Researcher: The target is an Nmd3 N-terminal domain-containing protein from Candidatus Spechtbacteria, possibly just one domain of it: MENGIPSQPPRGNFGDFPQPKKDEQEFGPAKKDIIMCPACSAVYFEKSWHHYLEEYKYLNSEKDIRFELCPADEMKKKGLFEGQVTIENIPRGKGKEILNQIQNIGERAYKRDVLDRILDFHYLGDKIEVKTSENQLAISIAKEVSHAHKGSDMEVKFSEEEDVTRVRVWWTE

The starting design is a 67-residue minibinder: MSEETRKKLEKAAKEFGAKIRIEEEGDHPRISFRPENKDLTPEEIVELMQAFREIMKELLEEEEESQ

The two are predicted to dock like this:
């Protein structure tokens, strides 16, 4: 039941890339390729995407360097997401604090996993909408906001058709 | 990909001492680089990767704006 999402490059791209090409005879066959996301610098090796440049100490001139969007930036380009948080009717004066909290949660997730991040957000009036690459991040954002700011209600819904988790946090007064 | 963009990539690859492979199958070109100097340190390879990444990022941003 492998869905193939973050553990490998898209099949079409991978199948068209590092396969031997006509100029392969000049280089010799590549033993292992290093793929870098041009948008965020994430690097794919050993079956997963990573941040750390120190893990690239195995780099040598025998490897091809390729550029392909990581799964998270591919999602962002296509307007896709796994989680959405809608924070509504924010009490006056709390919007900036909540936005900063959301951004800190997103940064912490991103540090832990280069594919676990906020893809997009909108702040307008008393409402913030956040889209995430992982459904669990959306839930975590909502839980932490709700916990830190009393008087809110929280609701989680999963859309089976879209395969998206939608979370609402709101204040009634 | 435009001919000007391709020339920009090929010029950069030559400047950094790398062979470039550009594959234009499908909707998006695929670009790979291989350093020609086999004595590069890992740090030097990372610097080369970052230099090419900057070019690739600009190309991605230009393509998004034109759509």

How does it sit?

Modeller: Every structure and binding effect here is computed, not measured. The binder's second strand pairs with a target strand, Ile31 and Phe33 making backbone hydrogen bonds to target Phe67 and Ile65. Binder Arg30 and Arg34 form salt bridges with target Glu68 and Asp64. Alongside, the binder's second helix covers a largely hydrophobic patch that includes target Met36, Pro38, Leu59 and Phe67.

Researcher: Call the best design so far the incumbent. True or false: changing binder Lys38 to Ser and Ile45 to Thr favors binding.

Modeller: False; binding is predicted to be far worse, with no reliable placement on the target. Lys38's backbone hydrogen-bonds to target Ser61, while helical Ile45 rests against target Leu59 and Asn60. Smaller, polar Thr may cover that spot poorly, but either change could be responsible. The start remains the incumbent.

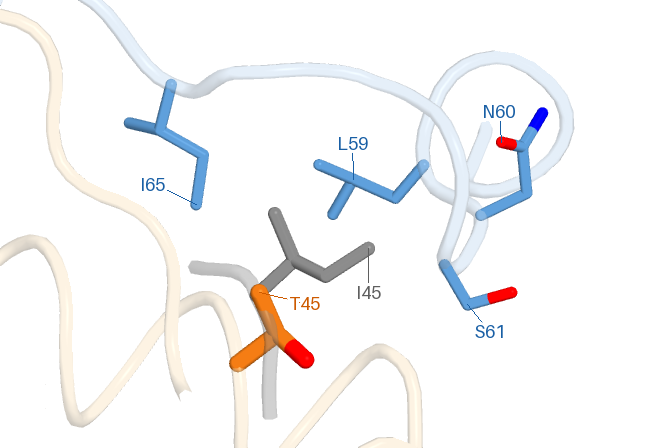
Ile45 to Thr near target Leu59 and Asn60, with the old side chain gray, the new one orange and target residues blue. Only one of the repeated predictions is pictured each time, with dashes for its possible hydrogen bonds; the discussion ignores those that don't recur across predictions.

Researcher: Does Lys38 to Met with Met49 to Ala strengthen the hold?

Modeller: Yes, predicted binding strengthens greatly, and this variant becomes the incumbent. In the loop, Met38 trades the backbone hydrogen bond for packing against target Ser61 and Glu62. In the helix, Met49 touches target Met36, Leu59 and Ile65, whereas Ala keeps only Met36. The binder shifts, bringing its Val46 against target Glu54 and its Leu60 against target Ala39 and Leu69. Less bulk may let the helix settle, though the changes aren't separated.

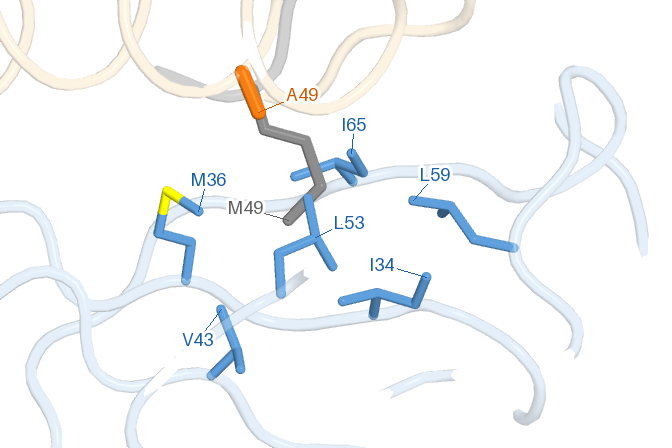
Met49 to Ala, with target Met36, Leu59 and Ile65.

Researcher: Characterise the outcome of Met38 to Tyr with Ala49 to Asn.

Modeller: Severely impaired binding is predicted. The model cannot place this variant convincingly, so there are no new contacts to read. Asn may be too large and polar beside target Met36, or Tyr may fit poorly by target Ser61.

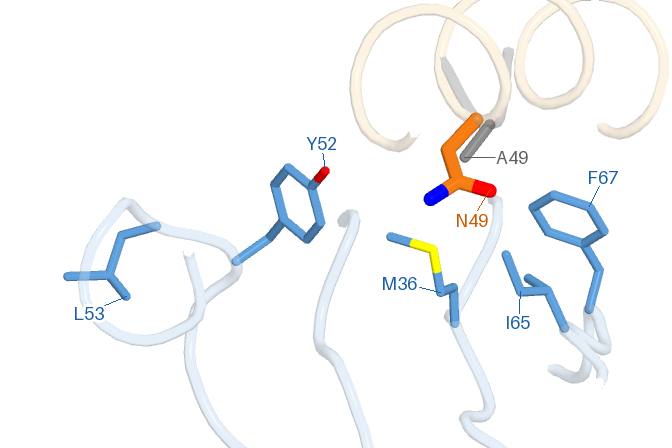
Ala49 to Asn, with target Met36, Leu53 and Ile65.

Researcher: Give a verdict on Val46 to Trp with Ala49 to Phe: tighter, looser or the same?

Modeller: Much looser, in the prediction. Trp reaches target Met36, Leu53, Tyr56 and Leu59, and Phe touches target Ile65 instead of Met36. But the binder moves, its Pro35 leaving target Ser61 and its Arg53 losing a hydrogen bond to target Ala39. The rings may prop the helix out of position despite their hydrophobic contacts.

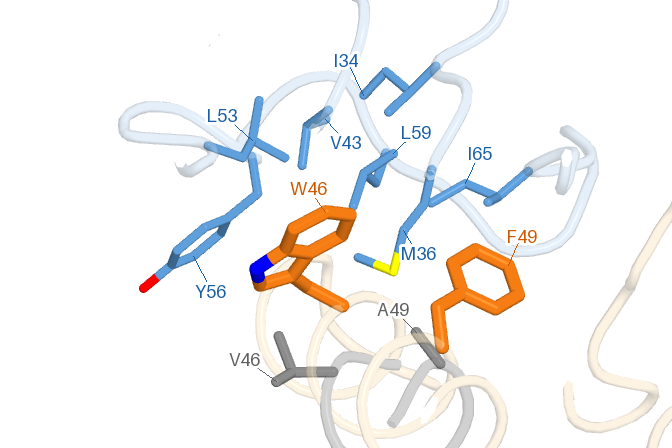
Val46 to Trp and Ala49 to Phe near target Met36, Leu53 and Ile65, with the old binder laid onto the new pose.

Researcher: Evaluate Arg53 to Asn.

Modeller: It is predicted to roughly match the incumbent, which stays. Helical Arg53 hydrogen-bonds to target Ser41 and the backbone of Pro38 and Ala39. Asn gives those up, but bonds to the backbone of target Cys37 and still touches Met36 and Phe67, which may compensate.

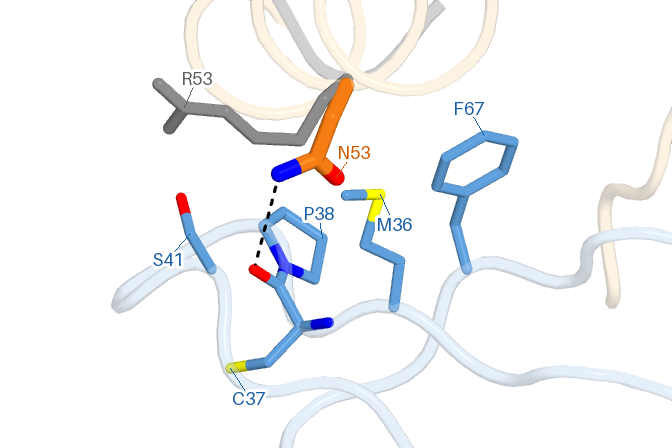
Arg53 to Asn near target Met36, Cys37 and Phe67, with the old binder laid onto the new pose.

Researcher: What is the expected affinity change for Glu36 to Phe with Ala49 to Glu?

Modeller: A large predicted decrease, with no trustworthy binding arrangement. Binder Glu36 is a loop residue without steady target contact, so suspicion falls on putting a charge beside target Met36. The Phe could also contribute.

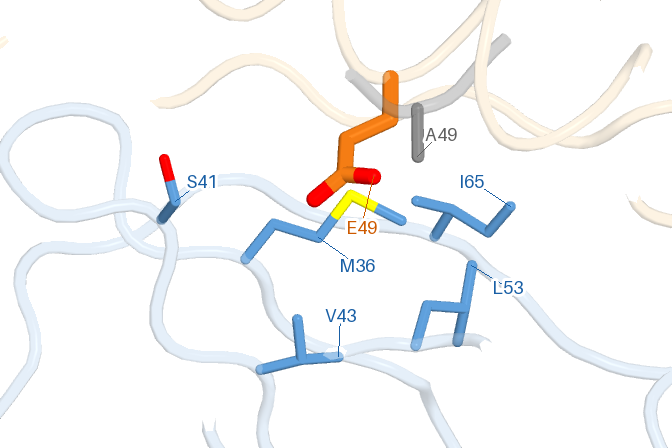
Ala49 to Glu, with target Met36, Val43 and Ile65.

Researcher: True or false: Phe52 to Thr with Lys57 to Arg favors binding.

Modeller: False; the model expects weaker binding. Both are in the second helix. Thr still meets target Phe67, and Arg, like Lys, only grazes target Pro38 and Ala39. Binder Leu60 loses target Leu69, and Arg53 its bond to target Ala39. Losing the aromatic ring against Phe67 is a plausible cause, though not an isolated one.

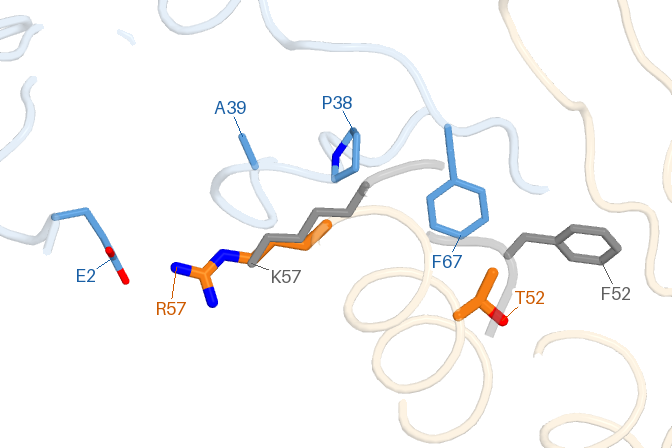
Phe52 to Thr and Lys57 to Arg, with target Pro38, Ala39 and Phe67.

Researcher: Does Arg34 to Ser strengthen the hold?

Modeller: No, predicted binding stays about where it is, as does the incumbent. This strand position loses contact with target Phe27 and swaps its salt bridge to Asp64 for a hydrogen bond. A neutral polar partner seems to suffice.

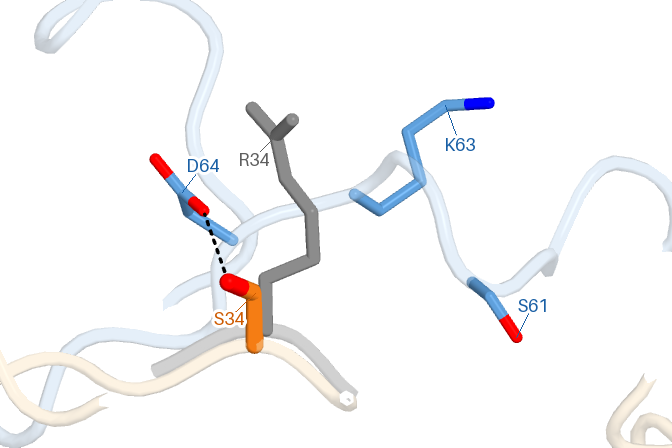
Arg34 to Ser near target Asp64, with the old binder laid onto the new pose.

Researcher: Characterise Ile22 to Gly with Met56 to Leu.

Modeller: Impaired binding, as modelled. Helical Met56 touches target Pro38 and Phe67; Leu keeps only Phe67. The binder shifts, and its Ile31 and Phe33 lose their backbone bonds to the target strand. Position 22 makes no steady target contact, but Gly could loosen the binder's first strand. Branched Leu might also fit badly.

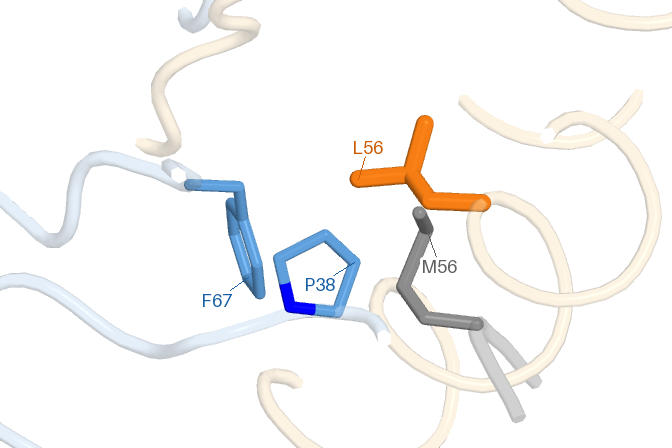
Met56 to Leu, with target Pro38 and Phe67.

Researcher: Your verdict on Ala49 to Lys?

Modeller: Far looser by prediction, and no dependable docking emerges. This change comes alone, so the effect belongs to position 49. A long, charged side chain probably cannot be accommodated where Ala meets target Met36.

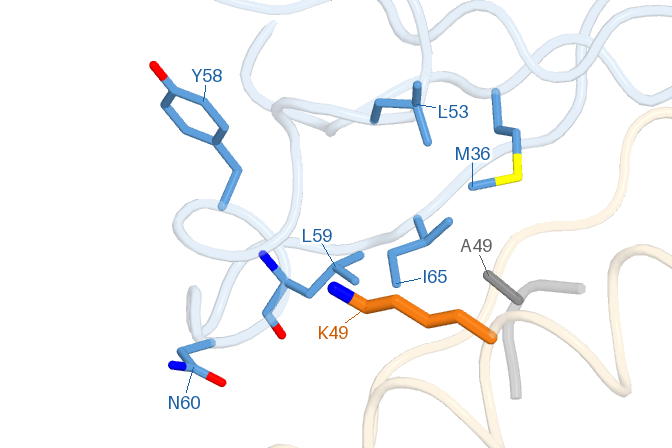
Ala49 to Lys, with target Met36, Leu59 and Ile65.

Researcher: Evaluate Phe33 to Lys.

Modeller: It is expected to fall far short of the incumbent. Phe33 lies against target Ile65 and Phe67, whereas Lys touches Ser61 instead. The binder shifts, losing the strand-pairing bonds and the salt bridge to target Asp64. The ring's hydrophobic packing probably holds the strands in register.

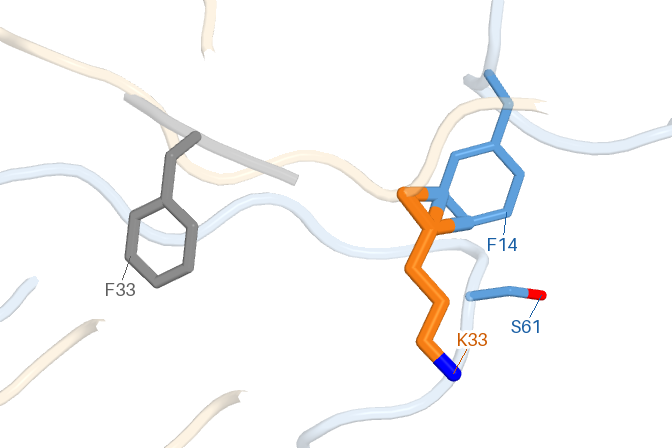
Phe33 to Lys near target Phe14 and Ser61, with the old binder laid onto the new pose.

Researcher: What affinity change is expected for Arg53 to Lys?

Modeller: None to speak of is predicted, so the incumbent stands. Lys still lies along target Met36, Pro38 and Ser41, without Arg's hydrogen bonds or its Phe67 contact. Those appear dispensable.

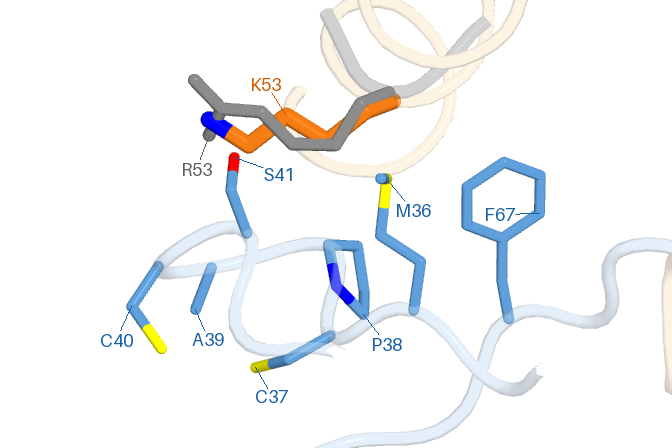
Arg53 to Lys, with target Met36, Pro38, Ser41 and Phe67.

Researcher: True or false: Ser32 to Glu favors binding.

Modeller: False; computed binding is essentially unaffected, and the change isn't kept. Like Ser, Glu sits on the pairing strand against target Arg66, but it brings negative charge near target Asp64. The binder shifts, its His28 gaining target Glu74 and Lys77 while its Ala49 leaves target Met36. Gains and losses may cancel.

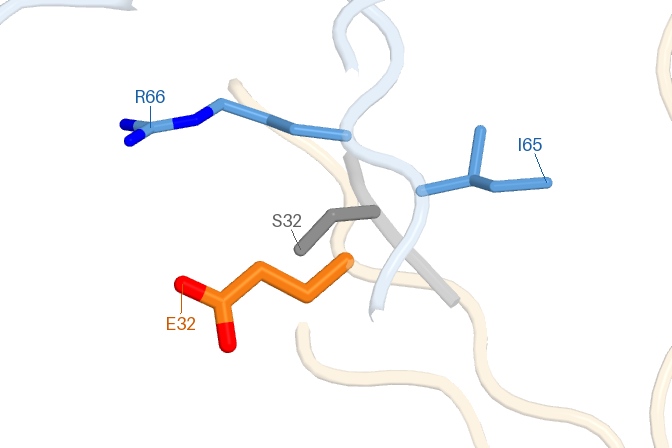
Ser32 to Glu near target Ile65 and Arg66, with the old binder laid onto the new pose.

Researcher: Does Arg53 to Pro strengthen the hold?

Modeller: No, predicted binding gets much weaker. Pro touches target Pro38 and Phe67 but loses Met36 and the hydrogen bonds. The binder moves, and its Leu60 leaves target Ala39 and Leu69. Since Lys manages without those bonds, the likelier cause is proline distorting the helix.

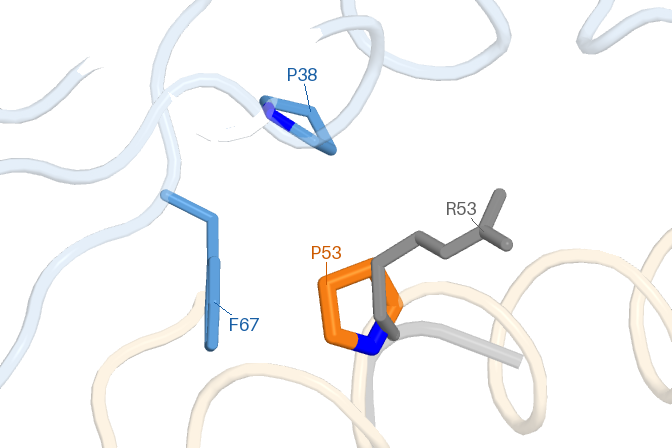
Arg53 to Pro near target Pro38 and Phe67, with the old binder laid onto the new pose.

Researcher: Characterise Met56 to Ala.

Modeller: Improved binding is predicted, making this the new incumbent. Ala keeps target Phe67 and gives up Pro38. Binder Arg30 gains packing against target Glu68, while Leu60 loses target Ala39. The contacts don't clearly explain the gain; a small, helix-favoring residue may simply fit more easily.

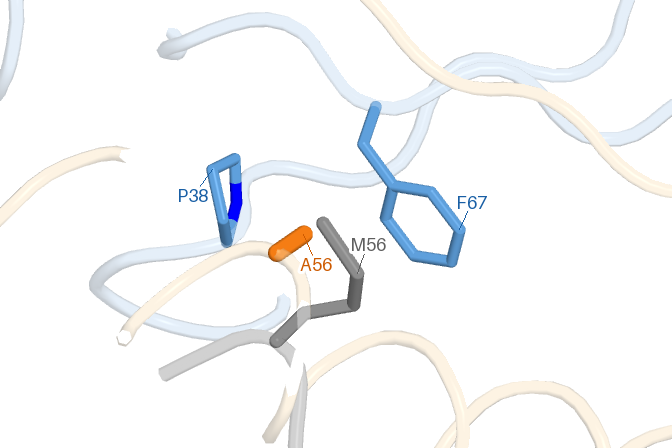
Met56 to Ala, with target Pro38 and Phe67.

Researcher: Your verdict on Pro29 to Val with Lys57 to His?

Modeller: Much looser, the model predicts. His adds target Ala39 to Lys's contact with Pro38, and neither Pro nor Val touches the target steadily. The binder shifts, however, and its Arg30 loses packing with target Glu68 and nears the like-charged Arg66. Pro29 may brace the loop entering the pairing strand, but His could also be responsible.

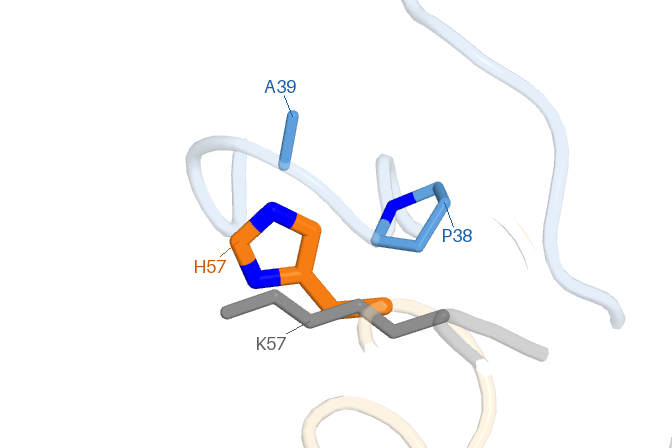
Lys57 to His, with target Pro38 and Ala39.

Researcher: Evaluate Asp27 to Pro with Gln50 to Tyr.

Modeller: It probably matches the incumbent in predicted binding, so neither change is kept. Loop position 27 has no steady target contact either way. Helical Gln50 only brushes target Met36 and Ser41. Tyr settles against Met36, but binder Arg53 loses packing with target Ser41, perhaps offsetting that.

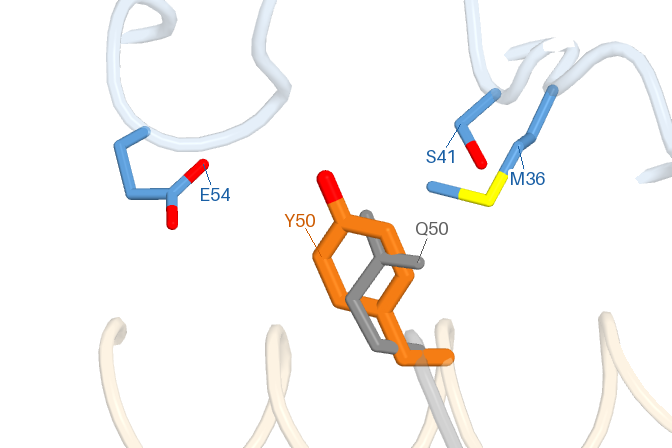
Gln50 to Tyr, with target Met36, Ser41 and Glu54.

Researcher: What is the expected affinity change for Glu63 to Leu?

Modeller: Essentially none is predicted, and the incumbent stays. Near the end of the second helix, neither side chain engages the target steadily, so the added hydrophobic surface apparently finds no partner.

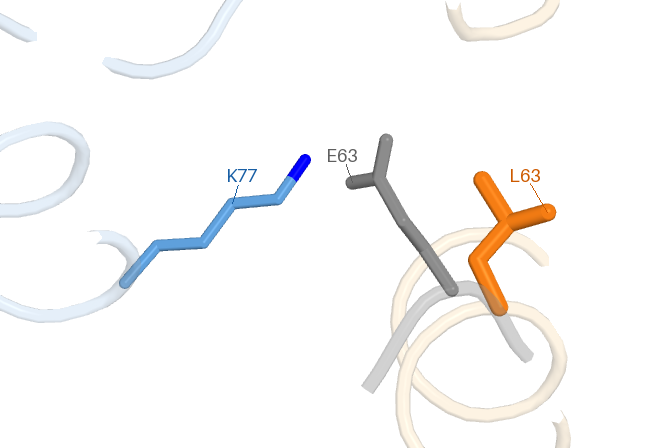
Glu63 to Leu, with target Lys77.

Researcher: True or false: Arg21 to Phe with Met38 to Thr favors binding.

Modeller: False; predicted binding is about the same, and neither change is kept. On the first strand, Arg21's faint contact with target Asp64 disappears, and Thr only skims target Ser61, where Met makes firmer contact. This suggests Met38 isn't essential.

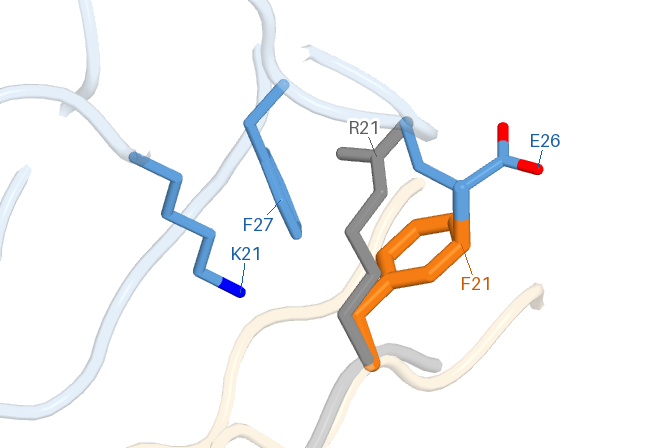
Arg21 to Phe near target Lys21, Glu26 and Phe27, with the old binder laid onto the new pose.

Researcher: Which design comes out best overall?

Modeller: The one carrying Lys38 to Met, Met49 to Ala and Met56 to Ala: MSEETRKKLEKAAKEFGAKIRIEEEGDHPRISFRPENMDLTPEEIVELAQAFREIAKELLEEEEESQ

It is predicted to bind far better than the start, with a confidently modelled interface.

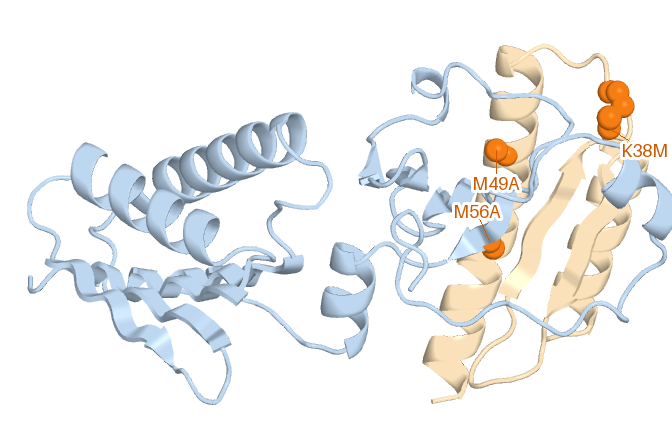
The final complex, with the target pale blue, the binder pale orange and side chains that differ from the start as orange spheres.

Researcher: What does this target want from a binder?

Modeller: The predictions favor strand pairing through binder Ile31 and Phe33, with Phe33's ring against target Ile65 and Phe67. Beside that, they favor an intact helix with small residues at 49 and 56, facing target Met36 and Phe67. Hydrophobic Ile45, Val46 and Phe52 look worth keeping, though each is changed only in combination.

The polar contacts are more forgiving. Binder Arg30 pairs with target Glu68, but position 34 accepts Ser as well as Arg, and position 53 accepts Asn or Lys. The predictions disfavor Lys at 33 or 49 and Pro at 53, and, less certainly, other bulky or polar side chains at 49. Extra contacts alone bring no predicted gain when they come with a poorer fit of the helix or strand.